Substitutions in a minibinder directed against Q56419

The target was the protein with UniProt accession Q56419, or possibly one domain of it, with the sequence: MEGRTLEEVQEEVFKRHGVLVPKKELEDLAKALEEAGLLLTEKVEARLKEEEEKLKRERPMRLAGLSYPEGEREARAFLEAFRASYPGEGEEARVLLMPHLEPSRVPEVYGAALAALEKTPPPERIYLVGVAHRPLKEKAAALPVPFQTPFGPALPDLPALQALDALLPFELFNTPLAFREEHSLELPLFFLKGRFPEARVLPLLVARRSPELGEALKVVLRDFPGLLVLAVDLSHVGPRFGDTPLTRTLAEEARRRDLGFLERLAEGEPEAALAFLGANPTRIDGVEVVASLLPLLRERKGKVLAHRLDLEAPTLSAVGAGTLVL

The starting design was a 104-residue minibinder: SMEEKIRELAEKLAKLAQELAELVAQGADPEEIEKKMEEFIRVVLELYELTKEMNNPEAEYWLEMTIELVWEFLDAFEEGNVEDAVERLLYIAEAAEFLAEALS

Here is the predicted structure of the unmutated complex.
């Protein structure tokens, strides 16, 4: 694998999508756009600027009707179905690690998170830390506005967010557009808001390792106690992620890596968990979040409640998801 | 240096993403779009290989984001969702600029 040529990588990219849209489909698209006679780049930029202004007031649902139901009644039934997919009991969490992968692909992993929330006293606030899938201007960001859910708006904890901002060497409220499509916040928030309808939220994204964020959060959590949620996925393997096609052996290795990582976190040894990944290189979605939050994870012992390596047969790829309580 | 080469390719990628966004947005000739697309993808793959050898976590982060955005762009493009396709290219250009900045 380490000696794979550029041509071999190019071939795998090309095989997934034919690399480029077939010529006929490209021709049909080009003809439709030619008739419009507009410079869509300027239109897209103007729309994004308008969306950015709206995001300064609220963050609307983007995945309702796609990943979870739009109506409140159906959304509550959806929560119950997910809880039922995990037959075990949860544990009280002060820190919860849960996925942000499409819920229908790992229902028992989300069900384990719901089981943990059942054992957790309703918090005054939730520190929800996701993974930025769009560029941030800084290493981390927050959006201090209501996030809409089928269960009503998740209101921001403005005093806690302002206290956090004051402790950071960079402006925390720096990239509203990065939140517009951010499923690593929206998907976990659906489950969290459904269980804790009165909790306020600190919606946070990490792009790059920020030790400053972890130190600042340790201070803020002392003064503004709440539930810390790491909304992260685990191993990413296969051609969808620029890797070789998934085999049984590679899947077993990915599972062992995910569990080894989670188990070390459960032992209160987050540095050892990161070192374990350095010795077993692969993509894990949550590495930057864990690396940023070390002060909050040290010496917190807990339990792995669930894990699944979600296989994508058409792409010969997989994504790991887990639920960990600390 | 290797870092200077990668920085220059990242700057080229940012320019290519913007140019491709313009071609797609204007409904340019399919052969012109295809040619630009091939150049764009070749630069992405070249950057991916070179950055892996650098062992630079920040550069790897920006490149991994770029790769995910490229897949999102291709999906949007195949679906004929022109506005989403152009939007993804603008994000790719931004990520490539941050990659270049990480190497300055």
């Amino acid at each position: 694998m380490e000696g794979r040529t550029l041509e071999e990588v190019q071939e795998e990219v090309f095989k997934r999508h034919g690399v480029l849209v077939p010529k006929k489909e490209l021709e049909d698209l080009a003809k439709a756009l030619e008739e419009a006679g507009l410079l869509l780049t300027e239109k897209v930029e103007a729309r994004l600027k308008e969306e950015e202004e709206k995001l300064k007031r609220e963050r609307p649902m983007r995945l309702a009707g796609l990943s979870y139901p739009e109506g409140e009644r159906e959304a509550r039934a959806f929560l119950e179905a997910f809880r039922a997919s995990y037959p075990g009991e949860g544990e009280e969490a002060r820190v919860l690690l849960m996925p942000h992968l499409e819920p229908s692909r790992v229902p028992e992993v989300y069900g384990a998170a719901l089981a943990a929330l059942e054992k957790t006293p309703p918090p005054e606030r939730i520190y929800l830390v996701g993974v930025a899938h769009r560029p941030l201007k800084e290493k981390a960001a927050a959006l201090p506005v209501p996030f809409q859910t089928p269960f009503g708006p998740a209101l921001p904890d403005l005093p806690a967010l302002q206290a956090l901002d004051a402790l950071l060497p960079f402006e925390l409220f720096n990239t509203p557009l990065a939140f517009r499509e951010e499923h690593s916040l929206e998907l976990p928030l659906f489950f969290l808001k459904g269980r804790f309808p009165e909790a306020r939220v600190l919606p946070l994204l990490v792009a790059r390792r920020s030790p400053e964020l972890g130190e600042a959060l340790k201070v803020v959590l002392r003064d503004f106690p709440g539930l810390l949620v790491l909304a992260v996925d685990l191993s990413h393997v296969g051609p969808r992620f620029g890797d070789t096609p998934l085999t049984r052996t590679l899947a077993e290795e990915a599972r062992r890596r995910d569990l080894g990582f989670l188990e070390r976190l459960a032992e209160g040894e987050p540095e050892a968990a990161l070192a374990f990944l350095g010795a077993n290189p692969t993509r894990i979605d949550g590495v930057e979040v864990v690396a940023s939050l070390l002060p909050l994870l040290r010496e917190r012992k807990g339990k792995v409640l669930a894990h699944r390596l979600d296989l994508e047969a058409p792409t010969l790829s997989a994504v790991g998801a887990g639920t960990l309580v600390l | 240096s290797m870092e200077e080469k990668i920085r220059e390719l990242a700057e080229k990628l940012a320019k290519l993403a913007q140019e491709l966004a313009e071609l797609v947005a204007q409904g340019a000739d399919p052969e012109e779009i295809e040619k630009k697309m091939e150049e764009f993808i070749r630069v992405v793959l070249e950057l991916y290989e070179l950055t892996k050898e650098m062992n630079n976590p920040e550069a790897e982060y920006w490149l991994e984001m770029t790769i995910e955005l490229v897949w999102e762009f291709l999906d949007a493009f195949e679906e004929g969702n022109v506005e989403d396709a152009v939007e993804r290219l603008l994000y790719i250009a931004e990520a490539a600029e941050f990659l270049a900045e990480a190497l300055s």

All structures and binding outcomes described here were produced by computation, and none was measured.

The first variant, P30L in the binder's second helix, was predicted to leave binding about unchanged. The proline had rested against target L26, E27 and A30. The variant could not be placed reliably on the target, so the leucine's contacts were unknown, and the starting design remained the running best.

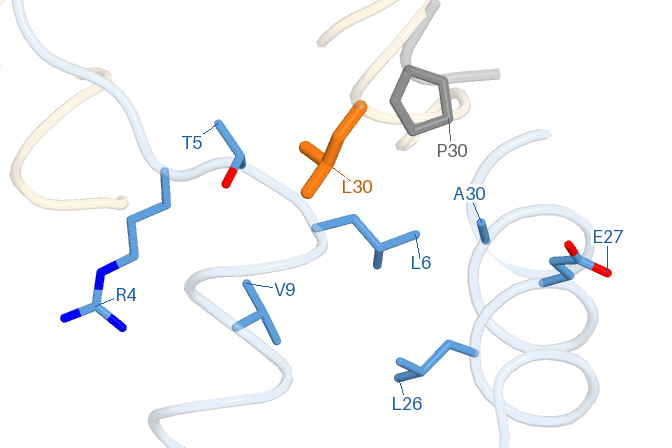
Binder P30L near target L26, E27 and A30, with the old side chain gray, the new one orange and target residues blue. In every panel, a dashed line is a polar contact in that particular model; some don't hold up in repeat predictions, and the text doesn't count them.

R88L and F98R, made together in helix 4, were predicted to diminish binding and were dropped. Binder R88 had formed a salt bridge with target E181 while lying near the like charges of target R134 and R180, and binder F98 had packed against target P135 and L136. Without a dependable model of the new complex, the loss could not be traced to either substitution.

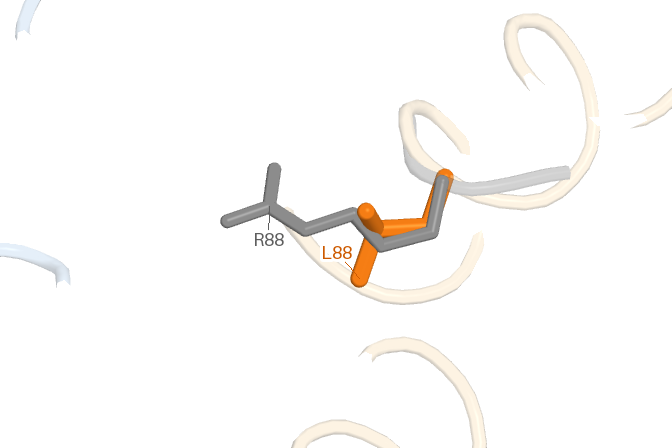
Binder R88L, with the old binder overlaid on the new pose and no target residue near enough to draw.

A predicted boost in binding came from combining V24A in helix 1, I33L in helix 2 and M54K in a loop. The binder shifted, and its A24 settled against target L33, which the valine had only grazed. Binder L33 reached target A30, whereas the isoleucine had lacked a steady partner. K54, replacing another residue without steady contact, lay near the like charge of target R283. Closer nonpolar packing may have outweighed that repulsion, and all three substitutions entered the running best.

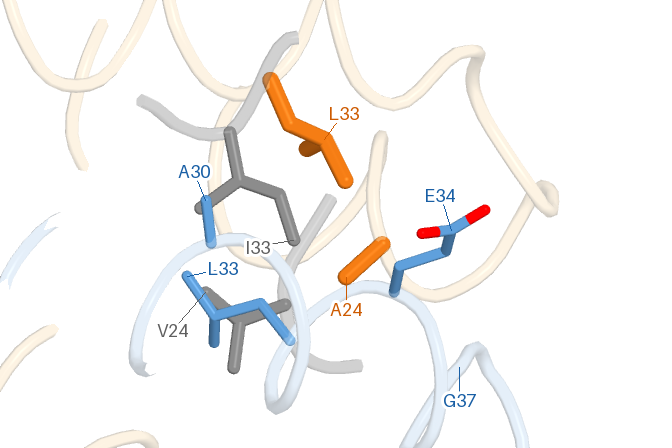
Binder V24A and I33L with target A30, L33, E34 and G37, the old binder overlaid on the new pose.

M37L in helix 2 with L90M in helix 4 made little difference to predicted binding. In a shifted pose, binder position 37 exchanged target L26 for L29, A30 and L33, while position 90 stayed in marginal contact around target V44. Salt bridges from binder E58 to target R208 and from binder E83 to target R47 were lost, perhaps offsetting the added packing. The pair was not kept.

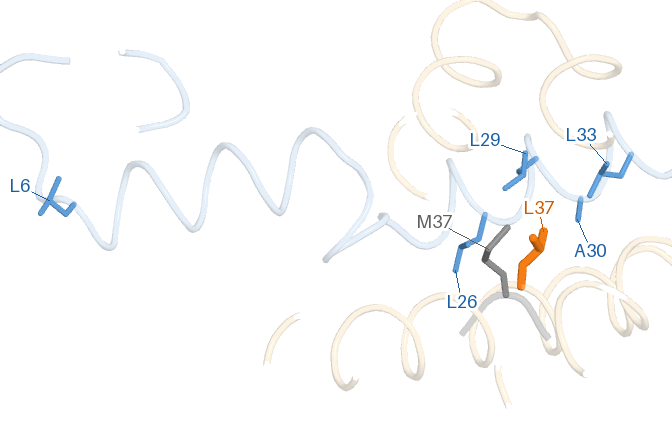
Binder M37L among target L26, L29, A30 and L33.

Predicted binding was also about the same with A21T and A24V in helix 1, and the running best stood. The threonine only brushed target T41, as the alanine had, while the valine touched target L29 in addition to L33. The binder moved, gaining a backbone hydrogen bond to target G37 but losing its salt bridge to target R283, so gains and losses may have balanced.

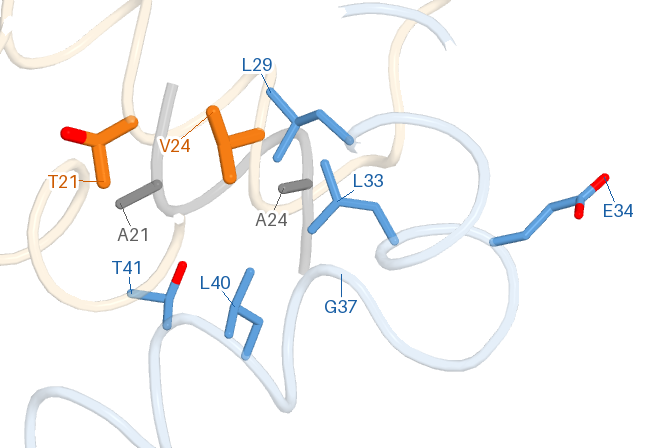
Binder A21T and A24V beside target L29, L33 and T41.

L33I, combined with L69M and L74M in helix 3, was predicted to diminish binding and was discarded. In the running best, binder L33 had packed against target A30, L69 had lain against target R134, and L74 had just reached target V21. The variant's placement was too uncertain to show which replacement was unfavorable.

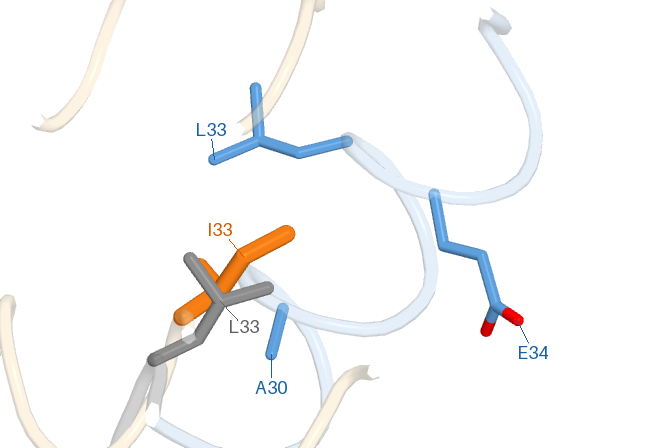
Binder L33I with target A30, L33 and E34.

Pairing M37L with E78R in helix 3 was predicted to boost binding, and both were carried forward. Binder position 37 traded target L26 for L29 and A30. Binder E78 had sat near target E25, placing two negative charges together, whereas the arginine packed against that glutamate and formed a salt bridge with it. Because the earlier variant containing M37L had been neutral, the charge reversal was the likelier cause, although it was not tested alone.

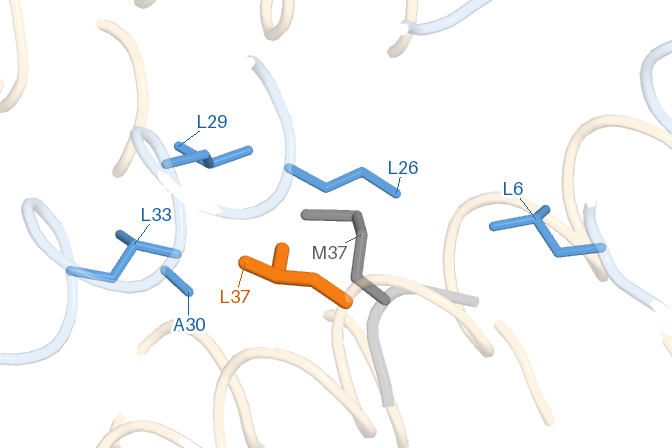
Binder M37L facing target L26, L29, A30 and L33.

E34S in helix 2 and M65D in helix 3 were predicted to diminish binding sharply, and neither was retained. Binder E34 had made a salt bridge with target K23, despite lying near target E27, and binder M65 had packed across target H133, R134 and P135. No trustworthy pose emerged. Serine cannot form a salt bridge, and aspartate is short and costly to bury, so either substitution could have contributed.

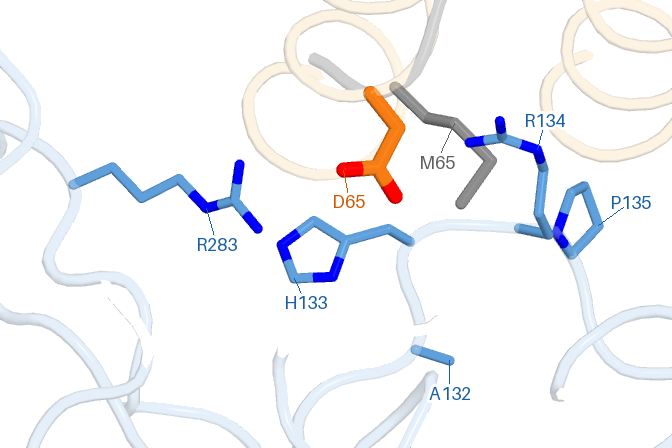
Binder M65D beside target H133, R134, P135 and R283.

With A25G in helix 1 and R88L in helix 4, the prediction was a large boost in binding, and this variant became the running best. Binder A25 had made only glancing contact with target L38, whereas the glycine formed a hydrogen bond with target L39, backbone to backbone, plausibly because losing the methyl group allowed a closer approach. Binder L88 hardly touched target R134 and gave up the salt bridge to target E181, but it removed a positive charge from beside target R134 and R180. Elsewhere, binder E49 gained a salt bridge to target R4, while also nearing target E12, and binder F77 met target A32. The shares of the two substitutions could not be separated.

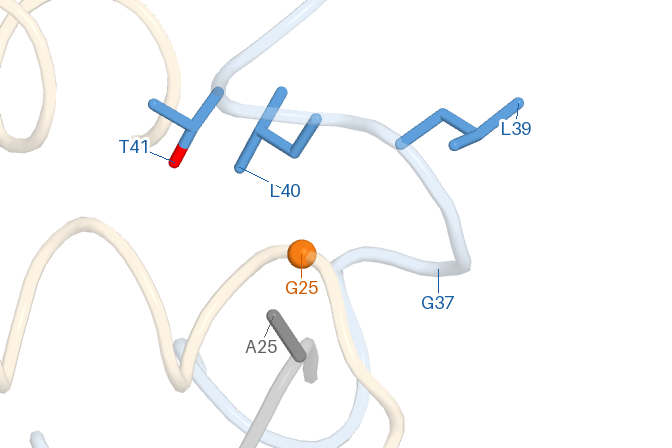
Binder A25G with target G37, L39, L40 and T41, the old binder overlaid on the new pose.

L33I together with E64Q in helix 3 was predicted to diminish binding and was set aside. The isoleucine touched target A30, L33 and E34, just as the leucine had. The glutamine stayed against target R283 but offered a hydrogen bond in place of a salt bridge, and the bridges from binder K52 to target D243 and binder E83 to target R47 also disappeared. Weaker charge pairing was a possible explanation, though an effect of the isoleucine could not be excluded.

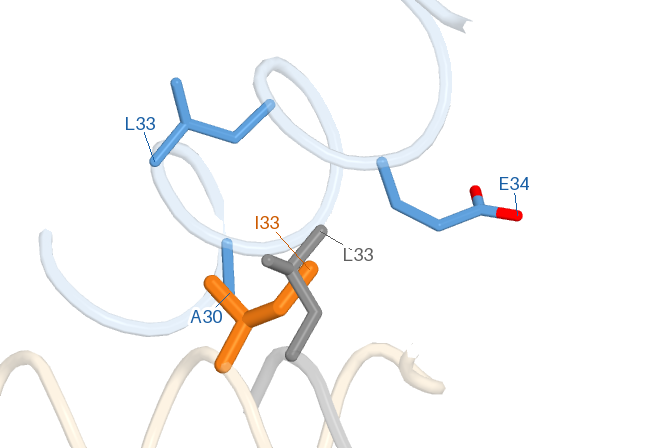
Binder L33I next to target A30, L33 and E34.

On its own, F98R was predicted to diminish binding greatly, so the phenylalanine stayed. It had only lightly touched target P135 and L136. The arginine hydrogen-bonded to the backbone of target L136 but came close to the positive charge of target R208, and the binder shifted, its L33 losing contact with target A30 and E34. Repulsion may have driven that movement. The result also suggested that F98R had been the liability in its earlier pairing with R88L.

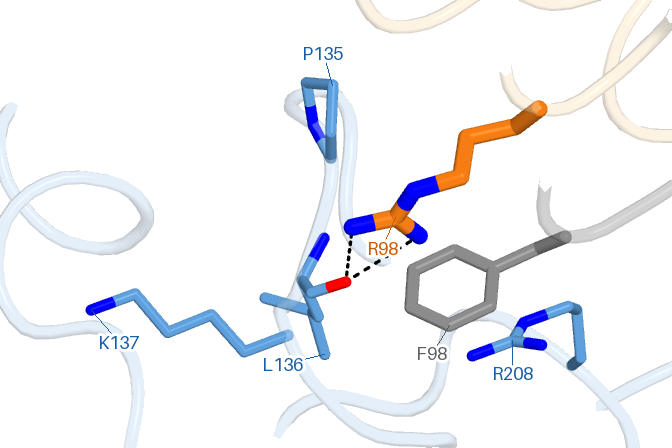
Binder F98R near target P135, L136, K137 and R208.

E58Y in helix 3 was likewise predicted to diminish binding by a large margin and was rejected. The glutamate had both packed against target R208 and formed a salt bridge with it, while the tyrosine found no steady partner. The bridge from binder K52 to target D243 was lost too. A neutral aromatic ring appeared to be a poor replacement for an acid opposite this arginine.

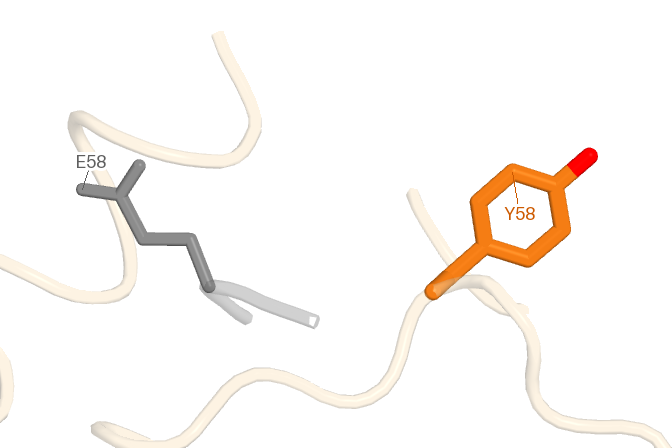
Binder E58Y, with the old binder superimposed on the new pose and no target residue within drawing range.

L33I alone probably diminished predicted binding, and the running best kept its leucine. Both isomers contacted target A30, L33 and E34, so the local contacts did not explain the difference. Farther away, binder E49 lost its salt bridge to target R4, and binder W71 its hydrogen bond to the backbone of target R240, although other contacts formed. While uncertain, the outcome agreed with the other variants that altered this position.

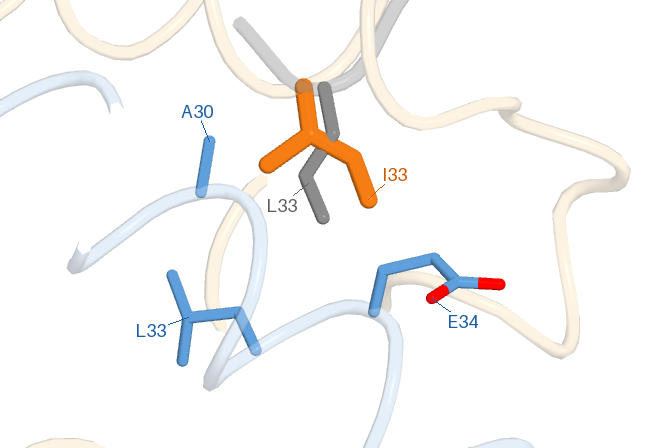
Binder L33I alongside target A30, L33 and E34.

The loop substitution N55D was predicted to diminish binding strongly and was not adopted. Neither asparagine nor aspartate made steady contact with the target, yet the pose changed, separating binder P30 from target E34 and binder L33 from target A30 and E34. The added charge may have acted indirectly, but the contacts at position 55 gave no explanation.

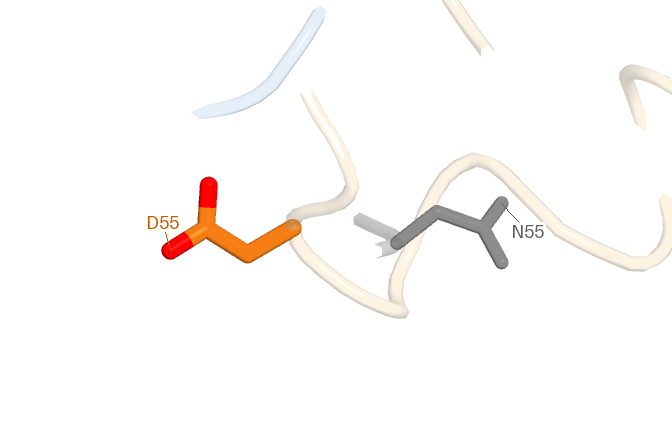
Binder N55D, with the old binder laid over the new pose and no target residue close enough to show.

The best design overall carried V24A, A25G, I33L, M37L, M54K, E78R and R88L. Together they were predicted to boost binding greatly over the start, through an interface modelled with moderate confidence. Its sequence was: SMEEKIRELAEKLAKLAQELAELAGQGADPEELEKKLEEFIRVVLELYELTKEKNNPEAEYWLEMTIELVWEFLDAFREGNVEDAVELLLYIAEAAEFLAEALS

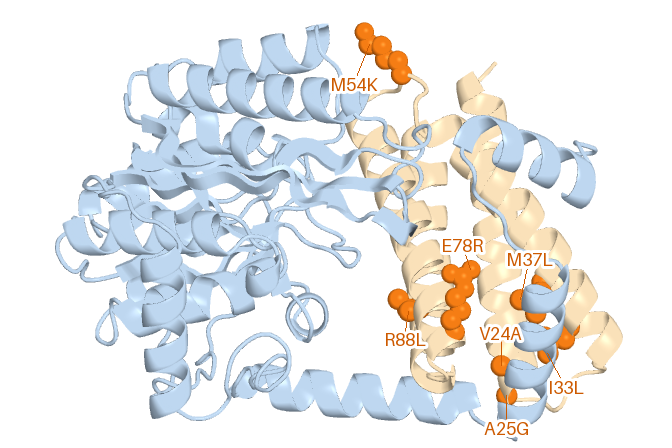
The whole final complex, with the target pale blue, the binder pale orange and side chains that differ from the start as orange spheres.

The predictions favored a binder that laid nonpolar side chains against target L29, A30 and L33, with alanine at binder position 24 and leucines at 33 and 37, and with glycine at 25 meeting the backbone of target L39. Most of this support came from combined substitutions. In the final model, a second patch set binder W62, M65, L69 and Y91 against the target loop from H133 to P135.

Around these patches the predictions favored complementary charges: glutamate at binder position 58 for target R208 and, on less direct evidence, glutamates at 34 and 64 for target K23 and R283, arginine at 78 for target E25, and an uncharged residue at 88 near target R134 and R180. The binder residues to avoid were arginine at 98, tyrosine at 58, aspartate at 55, the pairing of serine at 34 with aspartate at 65, and probably isoleucine at 33. Positions 55 and 98 showed that even residues with little or no target contact could matter greatly to predicted binding.